# Nanobody substitutions against a DUF5333 domain-containing protein

The target is a DUF5333 domain-containing protein from Rhodobacterales.

Target sequence: MRRPIRHIAGAVLATLLGAGAGPAAASQDLPPLTENDHVWNSLLSASVGDAIQRKCPTISPRLFRAFRAAKDLERHALSLGYNPAQIEAFLDSSANKARMKAERDAYLAANGVSKDDPESYCRLGREEIARNTLTGSLLRETR

Starting nanobody, numbered sequentially rather than by an antibody scheme: DVQLQASGGGSVQAGGSLRLSCVASQNIYGFIVVGWYRQVPGSQRERVALIKGDKIFYAGSVEGRFTISRDNAKNSIYLQMNNLKPEDSAVYYCRAANFFSYWGQGTQVTVSS

Computed backbone of the complex, before any changes:
Amino acid sequence: MRRPIRHIAGAVLATLLGAGAGPAAASQDLPPLTENDHVWNSLLSASVGDAIQRKCPTISPRLFRAFRAAKDLERHALSLGYNPAQIEAFLDSSANKARMKAERDAYLAANGVSKDDPESYCRLGREEIARNTLTGSLLRETR
Amino acid sequence: DVQLQASGGGSVQAGGSLRLSCVASQNIYGFIVVGWYRQVPGSQRERVALIKGDKIFYAGSVEGRFTISRDNAKNSIYLQMNNLKPEDSAVYYCRAANFFSYWGQGTQVTVSS
Repeated sequence: MRRPIRHIAGAVLATLLGAGAGPAAASQDLPPLTENDHVWNSLLSASVGDAIQRKCPTISPRLFRAFRAAKDLERHALSLGYNPAQIEAFLDSSANKARMKAERDAYLAANGVSKDDPESYCRLGREEIARNTLTGSLLRETR
Repeated sequence: DVQLQASGGGSVQAGGSLRLSCVASQNIYGFIVVGWYRQVPGSQRERVALIKGDKIFYAGSVEGRFTISRDNAKNSIYLQMNNLKPEDSAVYYCRAANFFSYWGQGTQVTVSS
């Protein structure tokens, strides 16, 4: 007769803290979310996609994918220890929006986009879709 | 450079109605979330009504009395507020978000008993 054997993996947490004289527990402040490359570059890709879909009449946003990407990014920031108030402040910041606009505009210009030429946005949008970049994954051609 | 302008606030007696409007400087169909929030001085801003994709959410305190809608052709978001109560008195803000959030300047609603 065989009984199931339960193996209990005991994690021995041997945390010995020196009494009172420890370094003032460096509750290190988390770095600004602007310094998180994954967070910032994901937002930049989304911002480029937003500019494309607003200017190109034959490209539309994939709103379900955009919503899911936003939720995944929020979950990622929470998993790193940022609280909802910090995430909200980061996304509401006029300084962060201004920097994002500047970097988005620089990306668009570097890729041959002209503000007065909607077709230049369409061309970039088709290239991003074809290469399946993060930007392109949030877009679809609606021809 | 998204700008939102909220309007339609005012003073009304309890039981009355108001319609808030929010006009965006750019088309609103590209935003993931659009909606209305409210705030009384000294309190945090609370969600009132949101459109998230094809779903609509209301705060429990306003459900059945308030109706949110959008008109993509007019780049506008509306809040029809019926059967207003003194507890509904607040500054009402519209919001649109795709990842970053954009807020209107607010419009005051005052409901007298």

All structures and binding effects described here are computer predictions, not measurements.

## F31L/F100H

The starting nanobody is the first reference. Its F31, in CDR1, rests against target R54, while its F100, in CDR3, sits among target L43, L91, N96, K97 and M100. This mutant puts leucine at 31 and histidine at 100.

It comes out far behind in the prediction and is dropped. The model cannot place it reliably on the target. Histidine is smaller and more polar than phenylalanine, so it may suit the leucines and methionine poorly, but losing the ring at 31 could also matter.

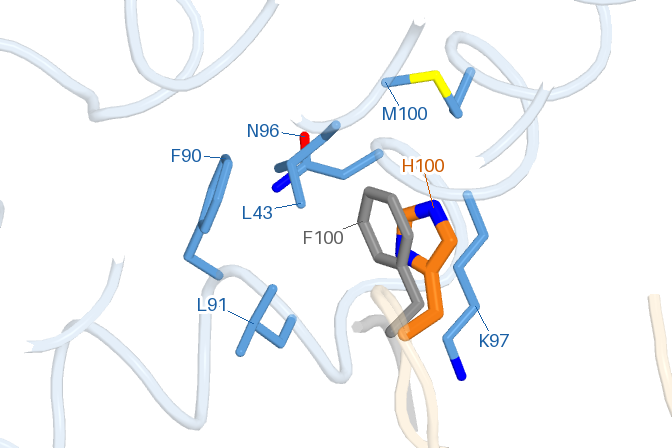
F100H laid onto the reference pose near target L43, L91, K97 and M100, with the old side chain gray, the new one orange and target residues blue. These views use one predicted model apiece and draw its polar contacts as dashes; the text follows the consensus of the predictions, so the two can differ.

## N98E/Y102K

Both substitutions add charge to CDR3. Binder N98 only grazes target D50 and A70, and binder Y102 lies against target K97.

The mutant is expected to be a much weaker binder, so the reference stays. No dependable binding geometry emerges. Repulsion is a plausible cause at either site, since glutamate would approach the acidic D50 and lysine the basic K97.

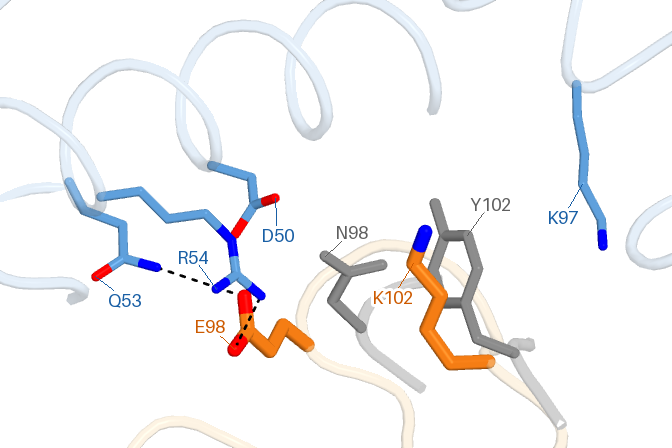
N98E/Y102K with target D50, Q53, R54 and K97.

## F99R/F100Y

Binder F99, in CDR3, occupies a nonpolar patch formed by target L43, A46, A69 and A70. It becomes arginine, while its neighbour F100, beside target L43, L91 and M100, gains a hydroxyl.

By the model, this mutant is far less likely to bind, and it is set aside. Its position on the target is uncertain. Burying a charge among leucine and alanines is probably costly, and the tyrosine hydroxyl may also lack room or a partner.

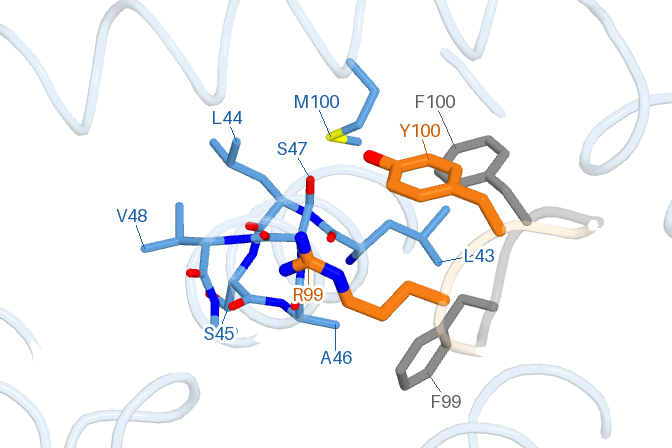
F99R/F100Y laid onto the reference pose, with target L43 through G49 and M100.

## F31E/I32P

In CDR1, F31 contacts target R54 and I32 contacts target A66 and F67. They become glutamate and proline.

The prediction puts the mutant far behind, and neither substitution is kept. Glutamate might in principle pair with R54, but there is no trustworthy pose in which to check. Proline restricts the backbone and removes an amide hydrogen, so it may distort the loop as well as give up the isoleucine's packing.

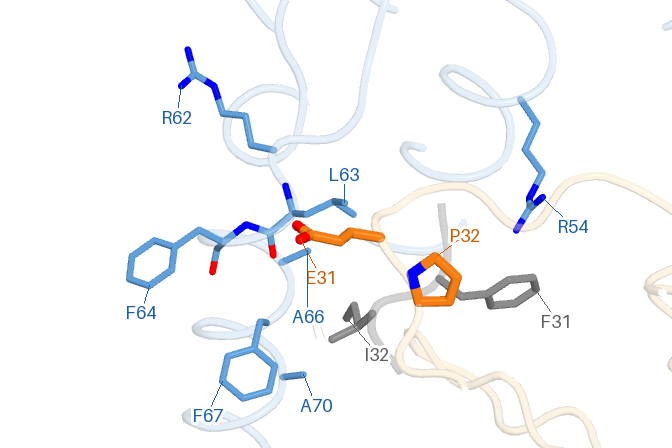
F31E/I32P laid onto the reference pose, with target R54, A66 and F67.

## N27W/F99Y

Binder N27, in CDR1, makes a backbone hydrogen bond with target R54 and becomes tryptophan. F99, on the patch of target L43, A46, A69 and A70, becomes tyrosine.

A much weaker binder is expected, and the reference is unchanged. The model settles on no convincing complex. A hydroxyl at 99 may be unwelcome on this nonpolar surface, or the bulky tryptophan may disturb CDR1.

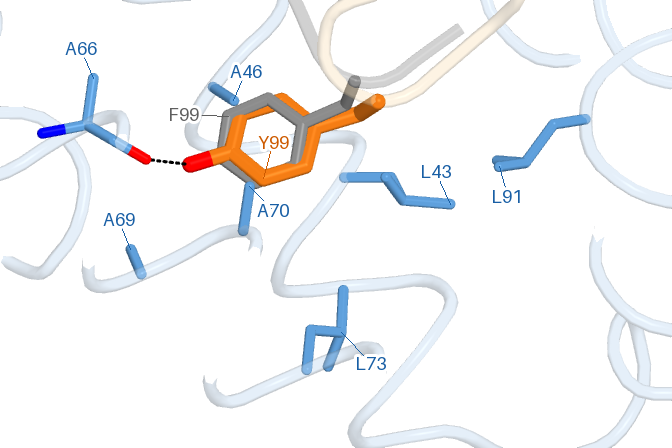
F99Y with target L43, A46, A69, A70 and L73.

## K52M/K55Q

These CDR2 lysines have no consistent contact with the target. Both are replaced with neutral side chains.

The mutant comes out behind in the prediction and is not carried forward. It cannot be docked with confidence, and the contacts do not explain why. Residues that seem idle in one structure can still influence a prediction.

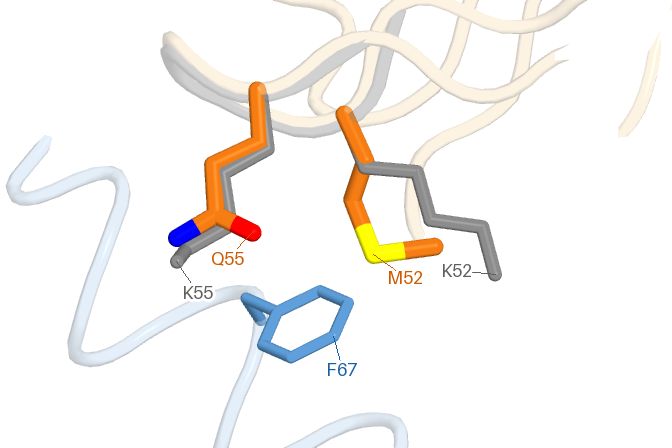
K52M/K55Q laid onto the reference pose, near target F67.

## Y29S/K52E

Binder Y29, in CDR1, just brushes target L63, and K52 has no regular partner. One shrinks to serine and the other reverses its charge.

This mutant is more likely to bind, by the model, and becomes the reference. S29 keeps a marginal contact with L63, while E52 now lies against target F67. That new contact may help, as may removing a positive charge near a target face bearing several basic residues. The two substitutions arrive together, so neither can claim the gain.

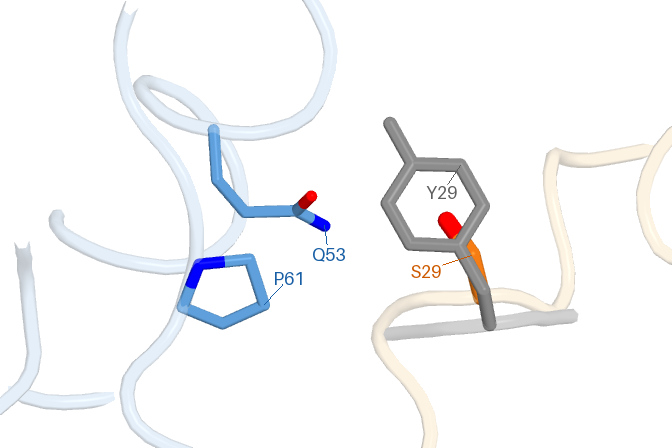
Y29S with target Q53 and P61.

## K55Q/F99W

Binder K55 still makes no lasting contact, and F99 covers target L43, A46, A69 and A70. They become glutamine and tryptophan.

The mutant comes out far ahead in the prediction, and both substitutions join the reference. W99 retains the phenylalanine's contacts and also reaches target S42 and L73, while Q55 lightly touches target F64. Alanines leave room on a helix surface, and the larger indole probably fills that space better, although this pair alone cannot show which substitution matters more.

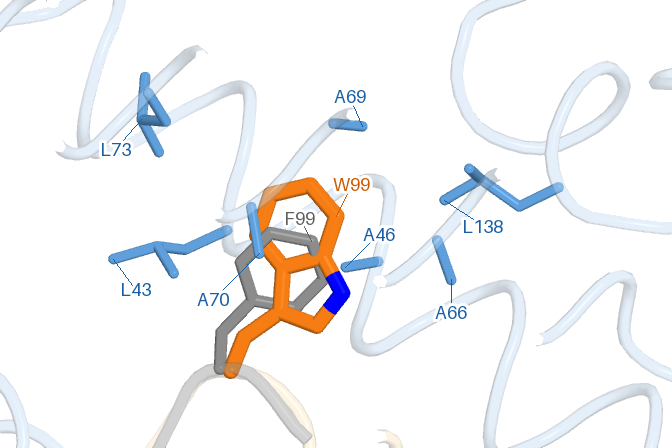
F99W with target L43, A46, A69, A70, L73 and L138.

## W99F

Binder W99, which spans target S42, L43, A46, A69, A70 and L73, returns to phenylalanine while Q55 stays.

The result is expected to be a weaker binder, so tryptophan is retained. The smaller ring loses S42 and L73, the nanobody moves on the target, and its framework residue W103 gains a hydrogen bond to target D92. This single substitution shows that the model prefers tryptophan at 99, most likely for its wider coverage.

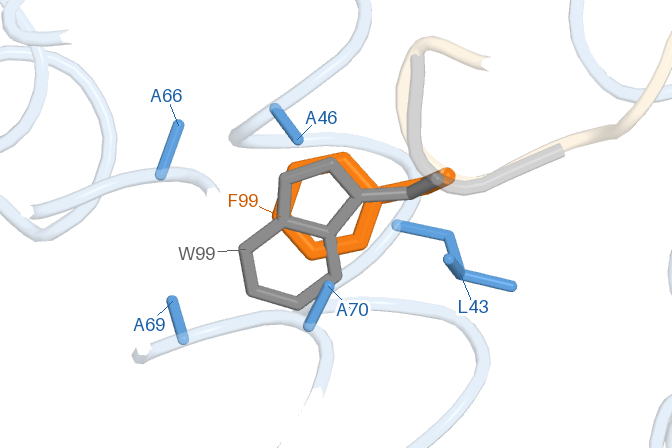
W99F with target L43, A46, A69 and A70, the old binder laid onto the new pose.

## N27I/D54N

Binder N27 hydrogen-bonds through the backbone with target R54. Binder D54, in CDR2, skims target F64. They become isoleucine and asparagine, respectively.

The model rates this mutant less likely to bind, and it is discarded. I27 loses the hydrogen bond and hardly meets R54, while N54 still skims F64. The binding geometry changes, and W103 again picks up target D92. A side chain can affect a backbone bond by altering a loop's shape, which may be what the branched isoleucine does here.

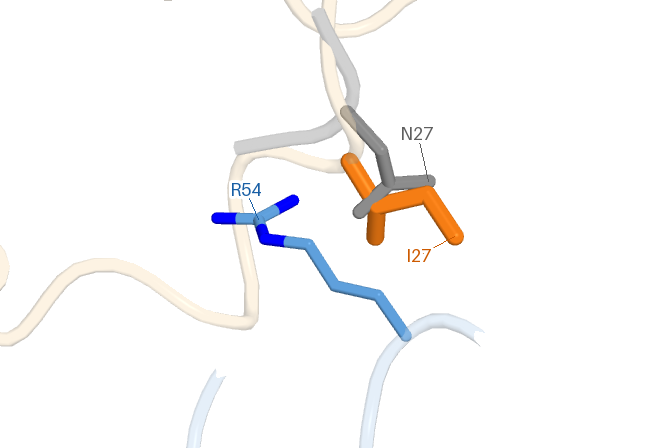
N27I with target R54.

## V33I/D54L

Binder V33, in CDR1, sits against target F67 and grows to isoleucine. D54, at the edge of target F64, becomes leucine.

The mutant comes out about level in the prediction, and the reference stands. The nanobody repositions, with I33 still against F67 and L54 making no persistent contact. The added nonpolar bulk apparently finds nothing new to cover, though opposing effects could also cancel.

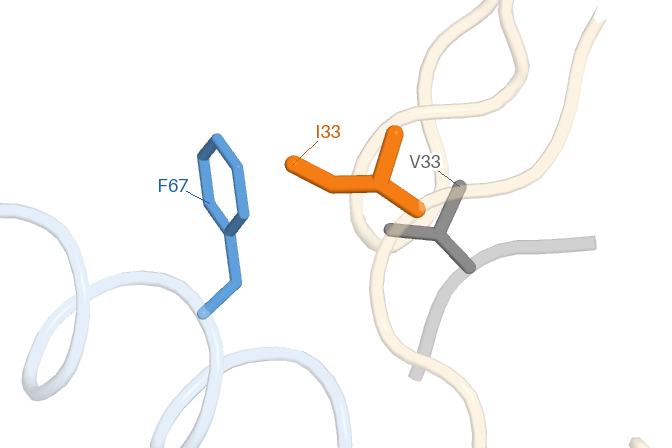
V33I with target F67.

## W99L/Y102Q

Both CDR3 rings are replaced: W99, on the patch around target L43 and A70, with leucine, and Y102, against target K97, with glutamine.

This mutant is expected to be a far weaker binder and is not kept. The model finds no reliable placement for it. Leucine is nonpolar but probably too small to cover the patch, in keeping with the preference for tryptophan over phenylalanine. Glutamine also removes the flat surface that lay along K97.

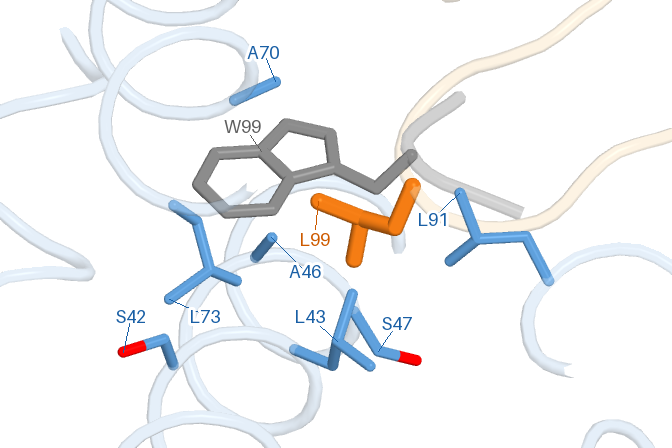
W99L laid onto the reference pose, with target S42, L43, A46, A70 and L73.

## S29Y/W99F

Two starting residues are restored. Binder S29 has only a faint contact with target L63, whereas W99 stretches across the nonpolar patch to target S42 and L73.

The mutant falls behind in the prediction, leaving the reference in place. In an altered pose, Y29 rests against target P61 and L63, but F99 again loses S42 and L73. W99F was already unfavorable alone, and the tyrosine's extra contact evidently does not make up for it.

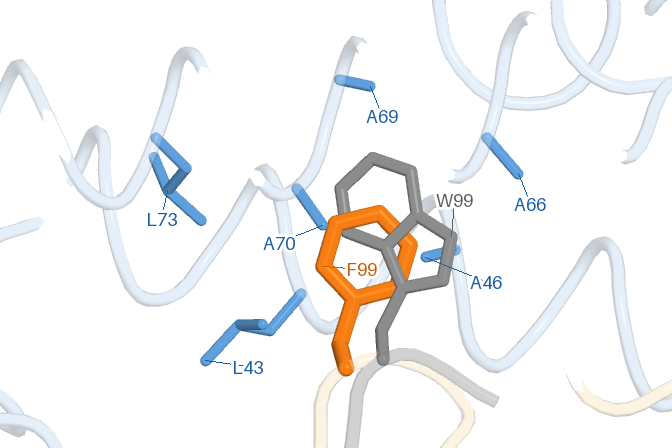
W99F with target L43, A46, A69, A70 and L73, the old binder laid onto the new pose.

## D54G

Binder D54, only marginally in contact with target F64, loses its side chain.

By the model, the mutant is more likely to bind, and it becomes the reference. G54 has no steady partner on the target, so direct contacts do not explain the gain. Glycine may let the CDR2 turn adopt a more comfortable shape. That would fit the lack of improvement with asparagine or leucine here, although each came with a second substitution.

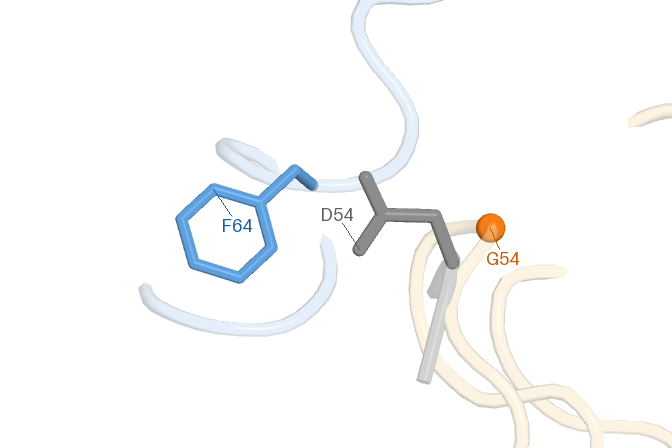
D54G with target F64.

## N98K

In the current reference, binder N98 sits against target D50 and hydrogen-bonds to it. Lysine brings a longer, positively charged side chain to this site.

The mutant comes out far behind in the prediction, so asparagine stays. K98 forms a salt bridge with D50 but also lies close to the like-charged target R54. The nanobody shifts, losing the N27 hydrogen bond to target R54, the V33 contact with target F67 and a W99 contact with target L138. Repulsion and extra length probably outweigh the new ion pair.

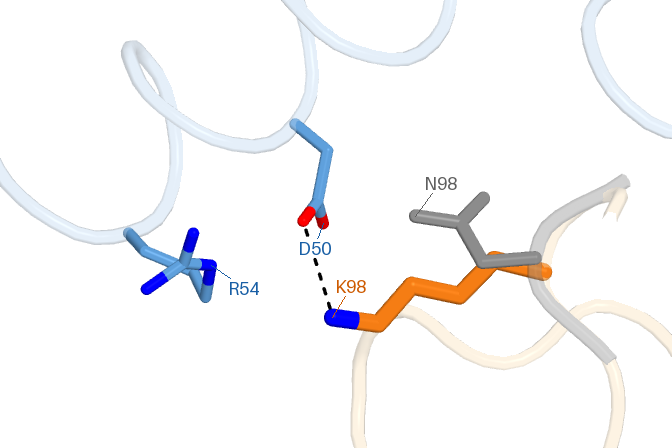
N98K with target D50 and R54.

## The final design and what the target wants

The best design carries Y29S/K52E/D54G/K55Q/F99W. Its interface is predicted with confidence, and it is expected to be a much stronger binder than the starting nanobody.

Final sequence: DVQLQASGGGSVQAGGSLRLSCVASQNISGFIVVGWYRQVPGSQRERVALIEGGQIFYAGSVEGRFTISRDNAKNSIYLQMNNLKPEDSAVYYCRAANWFSYWGQGTQVTVSS

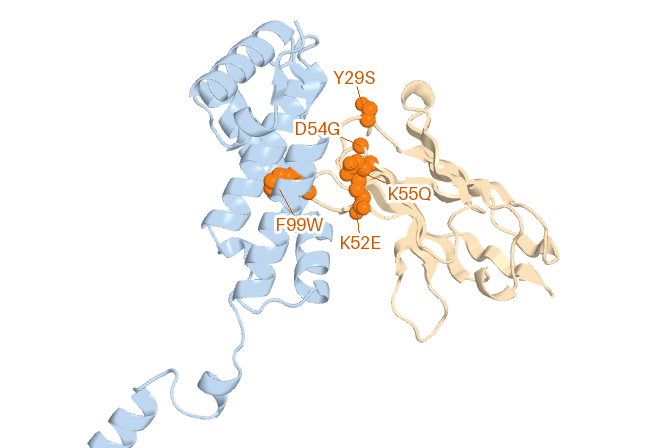
The final complex, with the target pale blue, the binder pale orange and side chains that differ from the start as orange spheres.

The predictions favor an interface built around CDR3. The clearest preference is for tryptophan at binder position 99, covering target S42, L43, A46, A69, A70, L73 and L138. Beside it, F100 sits among target L43, L91 and M100, and Y102 lies along target K97. Both rings look worth keeping, though they were only changed in pairs. Binder S101 hydrogen-bonds with target E88, L91 and K97, and W103 with E88. Position 98 appears to suit a compact, neutral hydrogen-bonding side chain facing target D50.

In the other loops, the favored design keeps the N27 backbone bond to target R54, nonpolar I32 and V33 against target F67, and a glycine at 54. Binder E52 and Q55 lie against target F67 and F64, but their separate contributions are unresolved.

The predictions argue against smaller side chains at 99 and lysine at 98 and, less directly, against polar or charged groups at 99 and 100, glutamate at 98 and proline at 32. They do not reward a new salt bridge or hydrogen bond that comes at the expense of the surrounding fit.